# Side chains at a nanobody interface with a TfoX domain

The target was an archaeal TfoX N-terminal domain-containing protein.

Target sequence: MEWKKALAELVELLAQRMKKVDCQFREMFGYPAYFINGNMFTGVHAEDIFLRLSTSDIQKIMKTHSQVTPFEPMPGRAMSGYVVIPKTVHMNDKAFAEWLGRSIEYVSSLPPKQKKR

Starting nanobody, numbered sequentially along the chain: QVQLQESGGGLVQAGGSLRLSCAASGGTDSIEAIGWFRQAPGKEREFVAASDLDVDMPYYADSVRGRFTISRDNAKNTVYLEMNSLKPEDTAVYYCAAITGGKSISVDENGFQFWGQGTQVTVSS

This is the structural model for those sequences.
């Protein structure tokens, strides 16, 4: 029995990017996730970086980068609003920064999400 | 205090399906995640699946990925574990567990504060 750990290089890559972003960090079941005003927008799930984008930006990223896929943390069921960022994108600093910026802008425009205490 | 009650266990033939339910009560607004663990005779209790109730993201152990589905109802006080393509190796007592409060959620059983009594699942060959 083995729990699949988040891929360490992706964890570090994303952590470095988030140092300059005003966001909240949570580690959920050993997987890093990042939030703006209570809304999750990116993180690492096993060996995938996921990213939340507007519907229009999802369409654009999938047309621009053919290896981008829907995020399916449960196989066969896409998590609405999320895509997996492939190596061809996250190893390209300029491309990844651009899409990350669009995600941050989109999620920052959403109503704050409060957790019940 | 949070209370968890499992149901739905039983005897099933290999290849069959079973649906476990975990009903939560008592302070449920504080629950951040509900998960399933299992313990076979002579083995340590192991993580099976969990759902983060804030973002509704499921997490699965590799041994059950693709065969088990965690879900919850619209009231969000009940979490289900739908088990398909069951194997004799899935035979175990299944426990529901919950995490309340805190900044990090772990797959380690020590991170879960509330536990149900367990329900037996037996998969015959």
């Amino acid at each position: 029995m083995e729990w699949k750990k988040a891929l360490a290089e992706l964890v570090e890559l994303l952590a470095q990017r988030m140092k300059k972003v005003d966001c909240q960090f949570r580690e959920m079941f050993g997987y890093p996730a990042y939030f703006i005003n209570g809304n999750m927008f990116t993180g690492v799930h096993a060996e995938d970086i996921f990213l939340r984008l507007s519907t229009s930006d999802i369409q654009k990223i999938m047309k621009t980068h053919s290896q981008v896929t829907p995020f399916e943390p449960m196989p066969g069921r896409a998590m609405s609003g999320y895509v997996v960022i492939p190596k061809t994108v996250h190893m390209n600093d300029k491309a990844f920064a651009e899409w990350l910026g669009r995600s941050i802008e989109y999620v920052s425009s959403l109503p704050p999400k409060q957790k019940k205490r | 205090q949070v209370q968890l009650q499992e149901s739905g266990g039983g005897l099933v033939q290999a290849g069959g399906s079973l649906r476990l339910s975990c009903a939560a009560s008592g302070g449920t607004d504080s629950i951040e995640a509900i998960g399933w663990f299992r313990q076979a005779p002579g083995k340590e209790r192991e993580f099976v699946a969990a759902s983060d109730l804030d973002v509704d993201m499921p997490y699965y152990a590799d041994s059950v990925r693709g065969r088990f589905t965690i879900s919850r109802d619209n009231a969000k006080n009940t979490v289900y574990l739908e088990m398909n393509s069951l194997k004799p190796e899935d035979t175990a007592v299944y426990y529901c567990a919950a995490i309340t409060g805190g900044k990090s959620i772990s797959v380690d059983e020590n991170g879960f504060q509330f536990w149900g009594q367990g329900t037996q699942v037996t998969v015959s060959s």

Every structure and outcome here reflects a computer model's view of the interface, and none was measured in a laboratory.

## CDR2 and CDR3 near the target's R26 strand

In the first round, the replacement D54->R in the binder's CDR2 was predicted to be unfavorable to binding. D54 had formed a salt bridge with the target's R26, whereas the arginine variant could not be placed reliably on the target. Putting a positive charge opposite another probably turned attraction into repulsion. The starting design remained the current lead.

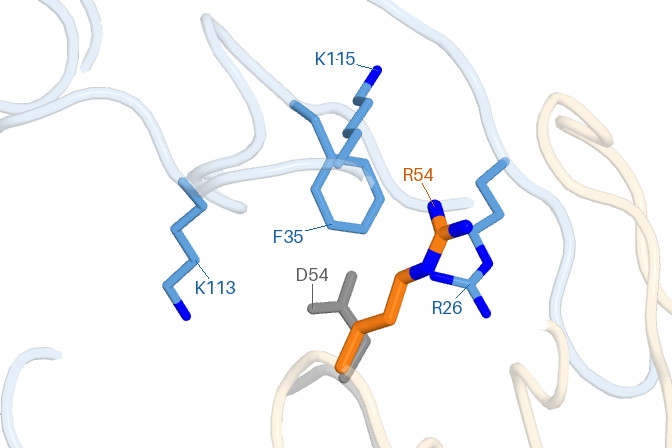
D54->R is shown with target R26, F35, K113 and K115, the old side chain in gray, the new one in orange and target residues in blue. Only one of the repeated predictions is pictured each time, with dashes for its possible hydrogen bonds; the text counts only contacts that most of the models share.

The I105->L variant, altered in CDR3, was a stronger predicted binder than the current lead and took its place. Both residues made backbone-to-backbone hydrogen bonds with target E27 and F29 and lay against F29, but leucine also reached M28. Branching farther from the backbone may have let it fit this surface better. The gain came despite binder V55 losing touch with target M28 and F35, and binder T69 with target M74.

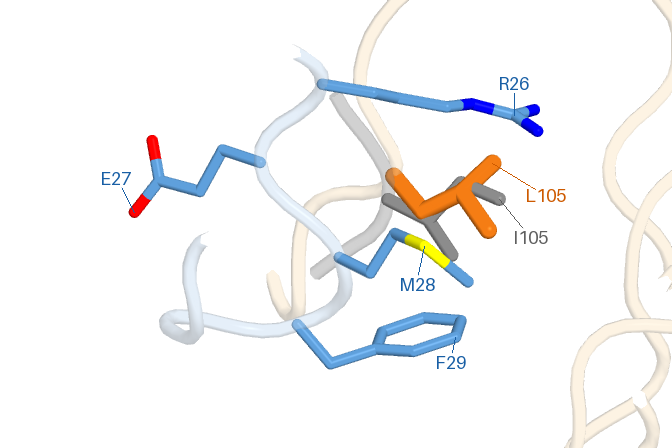
I105->L is shown with target R26, E27, M28 and F29.

Against this target, the V55->T variant was modelled as about as good a binder as the current lead, and it was not kept. In CDR2, valine had touched target M40 and M79, while threonine retained only M40. The two side chains have nearly the same shape, which may explain why a polar hydroxyl was tolerated beside methionine.

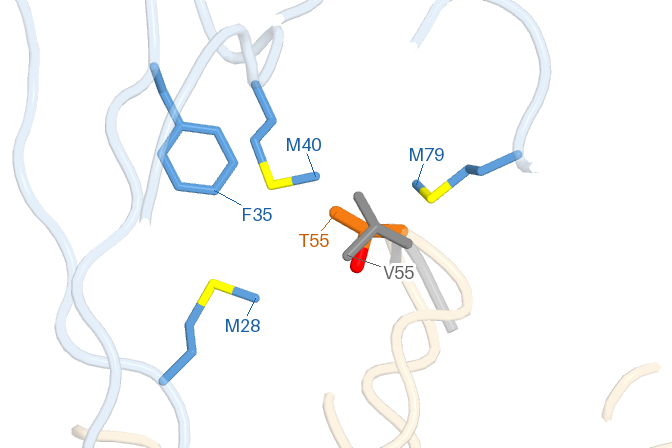
V55->T is shown with target M28, F35, M40 and M79.

Placed in CDR3 of the current lead, K103->W was predicted to favor binding and was carried forward. Lysine had offered only a backbone hydrogen bond to target R26. Tryptophan preserved it, added a hydrogen bond to the backbone of F25, and rested against F25, R26 and K115. Its broad ring suits the long side chains of arginine and lysine, and removing a positive charge from this basic neighborhood may also have helped.

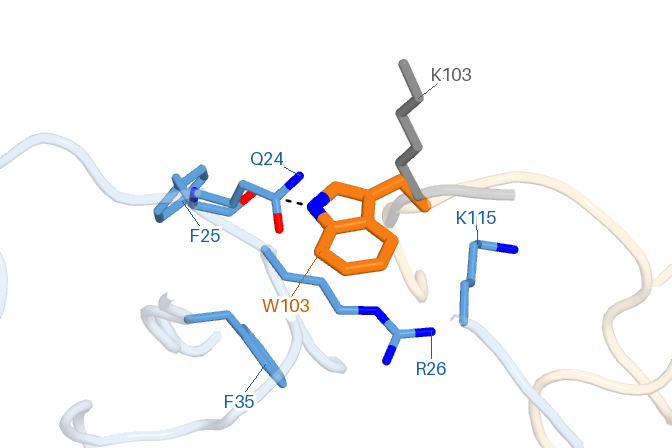
K103->W is shown with target Q24, F25, R26, F35 and K115.

## The F29 loop and the patch around H45

The I99->F variant was a weaker predicted binder than the current lead and was dropped. In CDR3, isoleucine had leaned on target F29, but phenylalanine left it and merely grazed R26. Binder A33 also lost F29, and W103 lost its backbone hydrogen bond to R26. New contacts elsewhere, including a salt bridge from binder D54 to target K115, did not compensate. The larger ring probably did not fit beside F29.

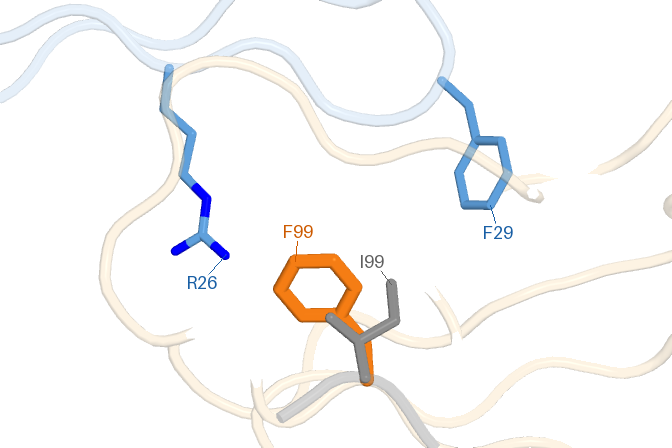
I99->F is shown with target R26 and F29.

With M57->T in CDR2, the design was computed to be a far worse binder, so methionine stayed. M57 had nestled among target M40, H45, F50, F71 and P73, and without it the model found no dependable binding arrangement. A long, flexible, nonpolar side chain can follow the contours of such a patch. Short, polar threonine presumably could not fill it.

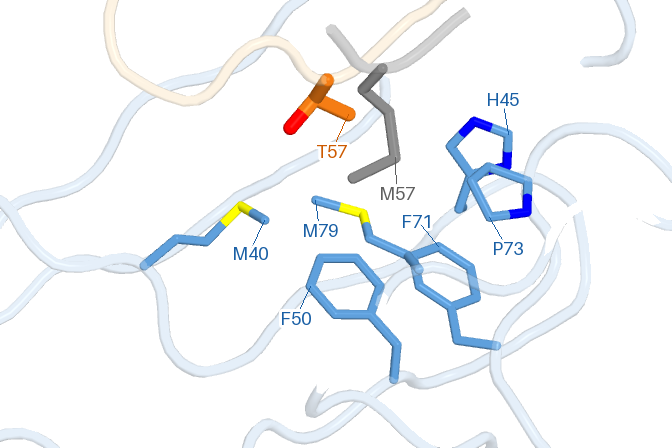
M57->T is shown with target M40, H45, F50, F71, P73 and M79.

The CDR3 replacement F112->V appeared unfavorable to predicted binding and was discarded. Phenylalanine had only brushed target F29, and valine made no lasting contact with the target, although the binder's framework residue F47 now met F29. So faint a contact hardly explains the loss. The aromatic ring may also have supported the shape of CDR3.

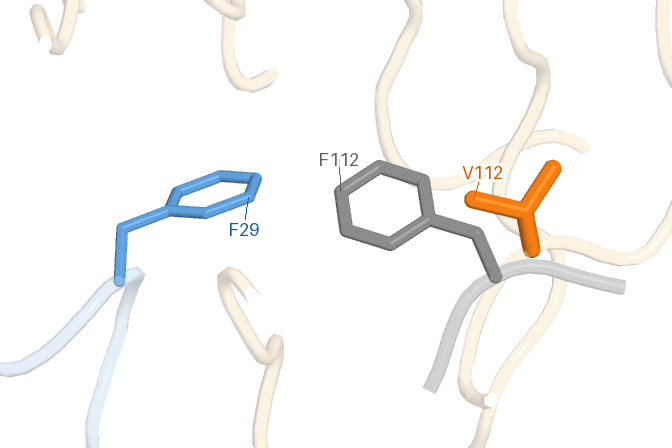
F112->V is shown with target F29.

The P58->L variant was predicted to bind far more weakly than the current lead, which stood unchanged. In CDR2, proline had lain against target P73 and M74 while its backbone hydrogen-bonded to H45. Leucine kept the hydrogen bond and M74 but lost P73. Proline's compact ring likely matched that surface, and its rigidity may have helped position the neighboring M57.

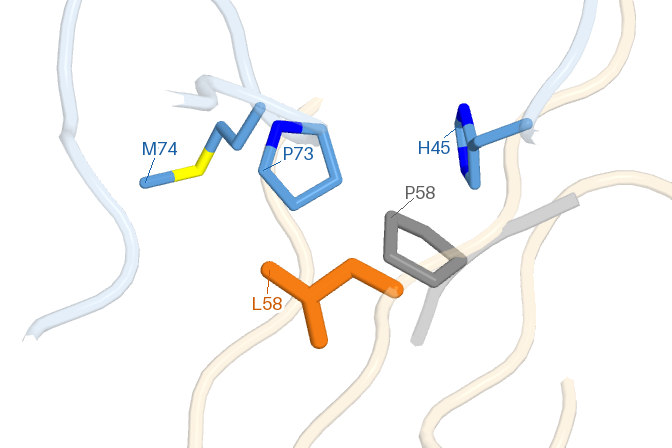
P58->L is shown with target H45, P73 and M74.

In the next round, D56->M gave a binder modelled as about equal to the current lead, and it was not adopted. This CDR2 aspartate had just skimmed target M74, and methionine did little more at M79, while binder I99 slipped away from target F29. The position seemed too peripheral for a nonpolar side chain to gain much.

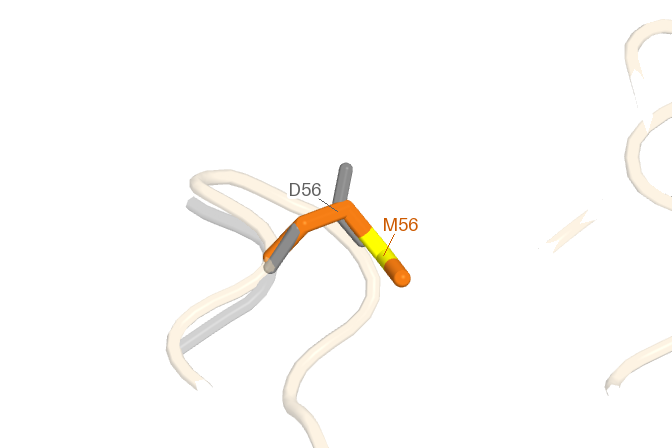
D56->M is shown, with no target residue close enough to be drawn.

## The surface facing E27, M28 and F29

The CDR1 replacement A33->P was predicted to be highly unfavorable to binding and was rejected. Alanine had sat against target F29, whereas proline had no consistent target contact and the binder shifted. Salt bridges from binder E32 to target R26 and from binder D54 to target K113 disappeared, as did the contact of I99 with F29, though binder D52 picked up R26. Proline restricts the backbone and lacks an amide hydrogen, so it may have distorted this part of CDR1.

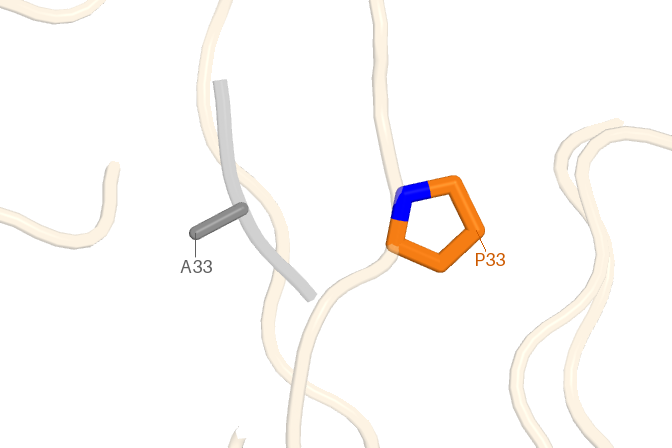
A33->P is shown with the old binder laid onto the new pose and no target residue close enough to be drawn.

The D52->F variant was a far weaker predicted binder than the current lead and was likewise left behind. This CDR2 aspartate had touched target M28. Phenylalanine reached both M28 and F29, but the binder moved, losing the A33 contact with F29, the D54 salt bridge to K113 and the P58 hydrogen bond to H45. New contacts, including a salt bridge from binder D56 to target R52, did not offset this. The ring was probably too bulky for the original fit.

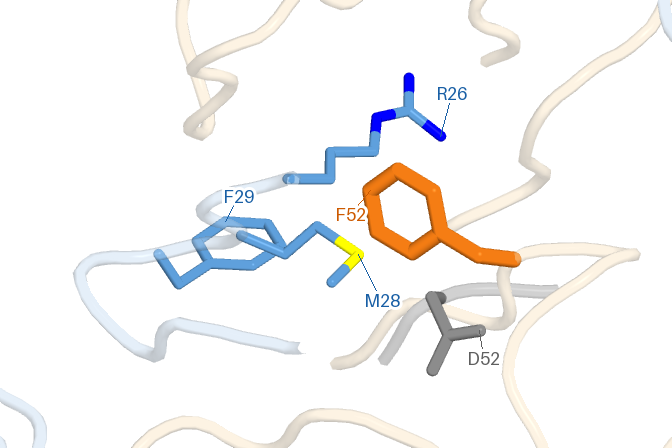
D52->F is shown with target R26, M28 and F29.

With S104->N in CDR3, the design was computed to be a better binder and became the current lead. Serine had scarcely reached target E27, while asparagine lay against it and hydrogen-bonded to its backbone. Binder F47 and F112 also settled against target F29. The longer amide side chain plausibly spanned a gap that serine could not, securing CDR3 along the target strand.

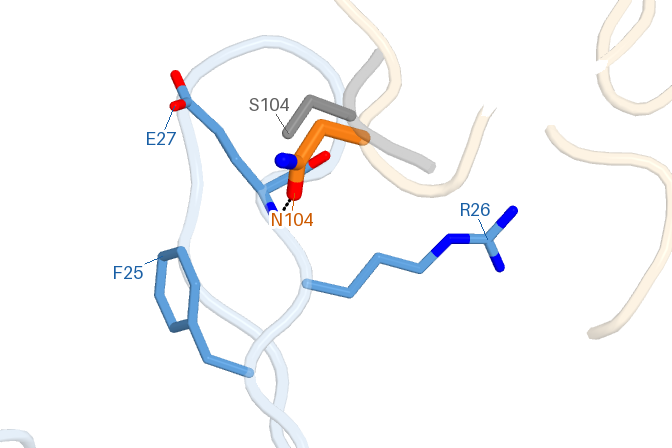
S104->N is shown with target F25, R26 and E27.

Introduced into the current lead, V107->P seemed inconsequential for predicted binding, and valine was retained. Both residues contacted target F29 from CDR3. They offer similar amounts of nonpolar surface, and the backbone here apparently accommodated proline, unlike that at binder position 33.

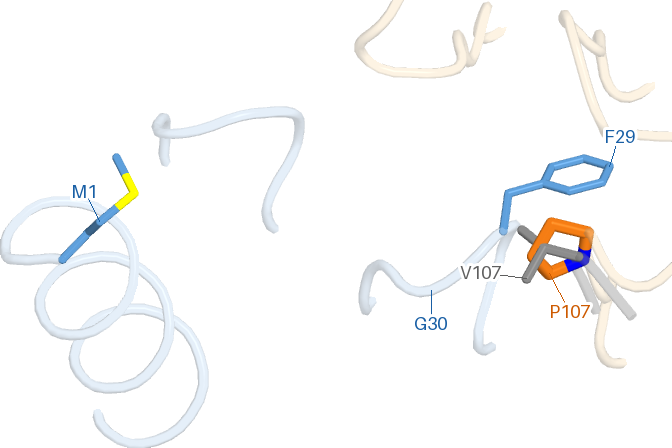
V107->P is shown with target M1, F29 and G30.

The A50->L variant was predicted to be a much weaker binder than the current lead and was set aside. In CDR2, alanine had met target F29, and leucine touched M28 as well. However, binder A33 lost F29, D52 lost M28, and D54 lost its salt bridge to K113, with both aspartates pairing with target R26 instead. As at position 52, extra bulk seemed to add a local contact at the expense of the surrounding fit.

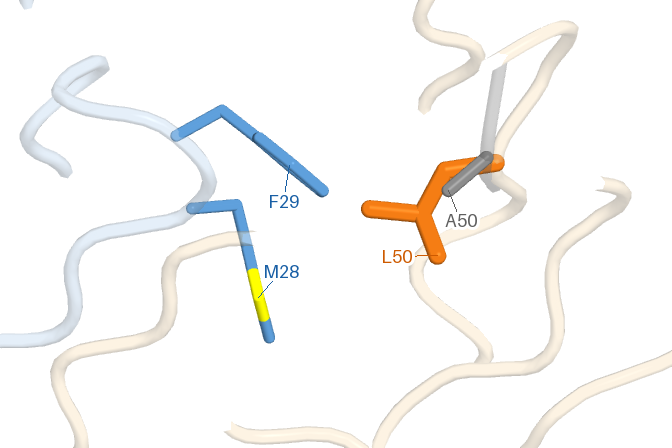
A50->L is shown with target M28 and F29.

For this target, the S30->T variant was modelled as roughly as good a binder as the current lead, and serine stayed. Neither residue maintained a target contact from this CDR1 position, so the extra methyl group probably had little to act on.

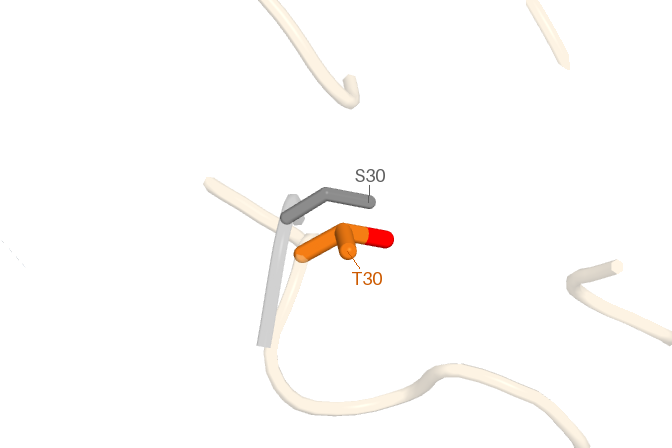
S30->T is shown, with no target residue close enough to be drawn.

Reverting CDR3 with L105->I was predicted to be strongly unfavorable to binding, so leucine remained. It had rested against target R26, M28 and F29 and made backbone hydrogen bonds with E27 and F29. Isoleucine only brushed E27 and M28, and binder F47 lost F29, while M57 gained target M79. Isoleucine had made those same hydrogen bonds in the starting design, so its branching near the backbone may have been harder to accommodate beside W103 and N104.

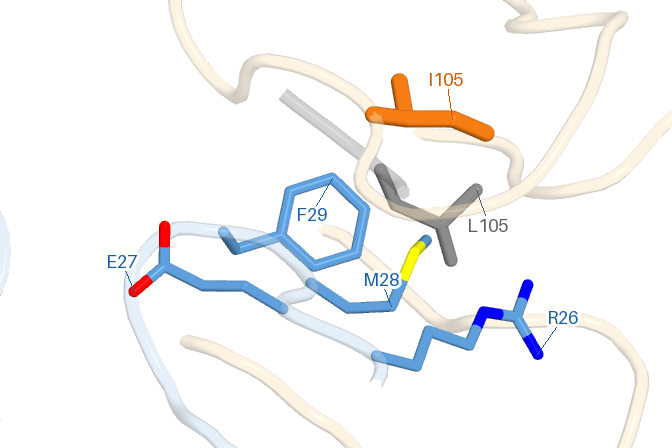
L105->I is shown with target R26, E27, M28 and F29.

## The whole interface

The best design carried K103->W/S104->N/I105->L. It was predicted to bind far better than the starting nanobody, and its interface was modelled with confidence.

Final sequence: QVQLQESGGGLVQAGGSLRLSCAASGGTDSIEAIGWFRQAPGKEREFVAASDLDVDMPYYADSVRGRFTISRDNAKNTVYLEMNSLKPEDTAVYYCAAITGGWNLSVDENGFQFWGQGTQVTVSS

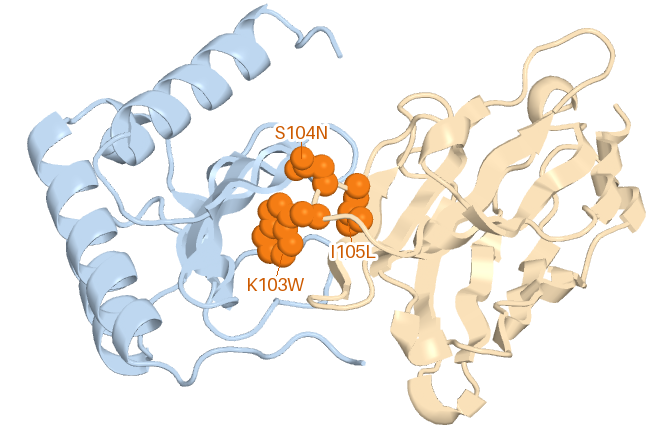
The final complex is shown with the target in pale blue, the binder in pale orange and the side chains that differ from the start as orange spheres.

The predictions favored a CDR3 fitted closely to the target's F25–F29 stretch. That meant a large aromatic tryptophan at binder position 103, an asparagine hydrogen-bonding to the target backbone at 104, and leucine rather than isoleucine at 105. Target F29 gathered the binder's A33, F47, A50, I99, L105, V107, F112 and Y59, the last also reaching M28, Y31 and H45. In CDR2, the predictions favored long, nonpolar M57 in the patch around target M40 and F50, with compact P58 against P73 and M74.

Acidic binder residues complemented the target's positive charges, with E32 pairing with R26 and K115, D54 with K113, and D62 with K4. Positions 30, 55, 56 and 107 tolerated the replacements tried, without predicted benefit. The predictions argued against arginine at 54, added bulk at 50, 52 and 99, proline at 33, leucine at 58, and smaller side chains at 57 and 112.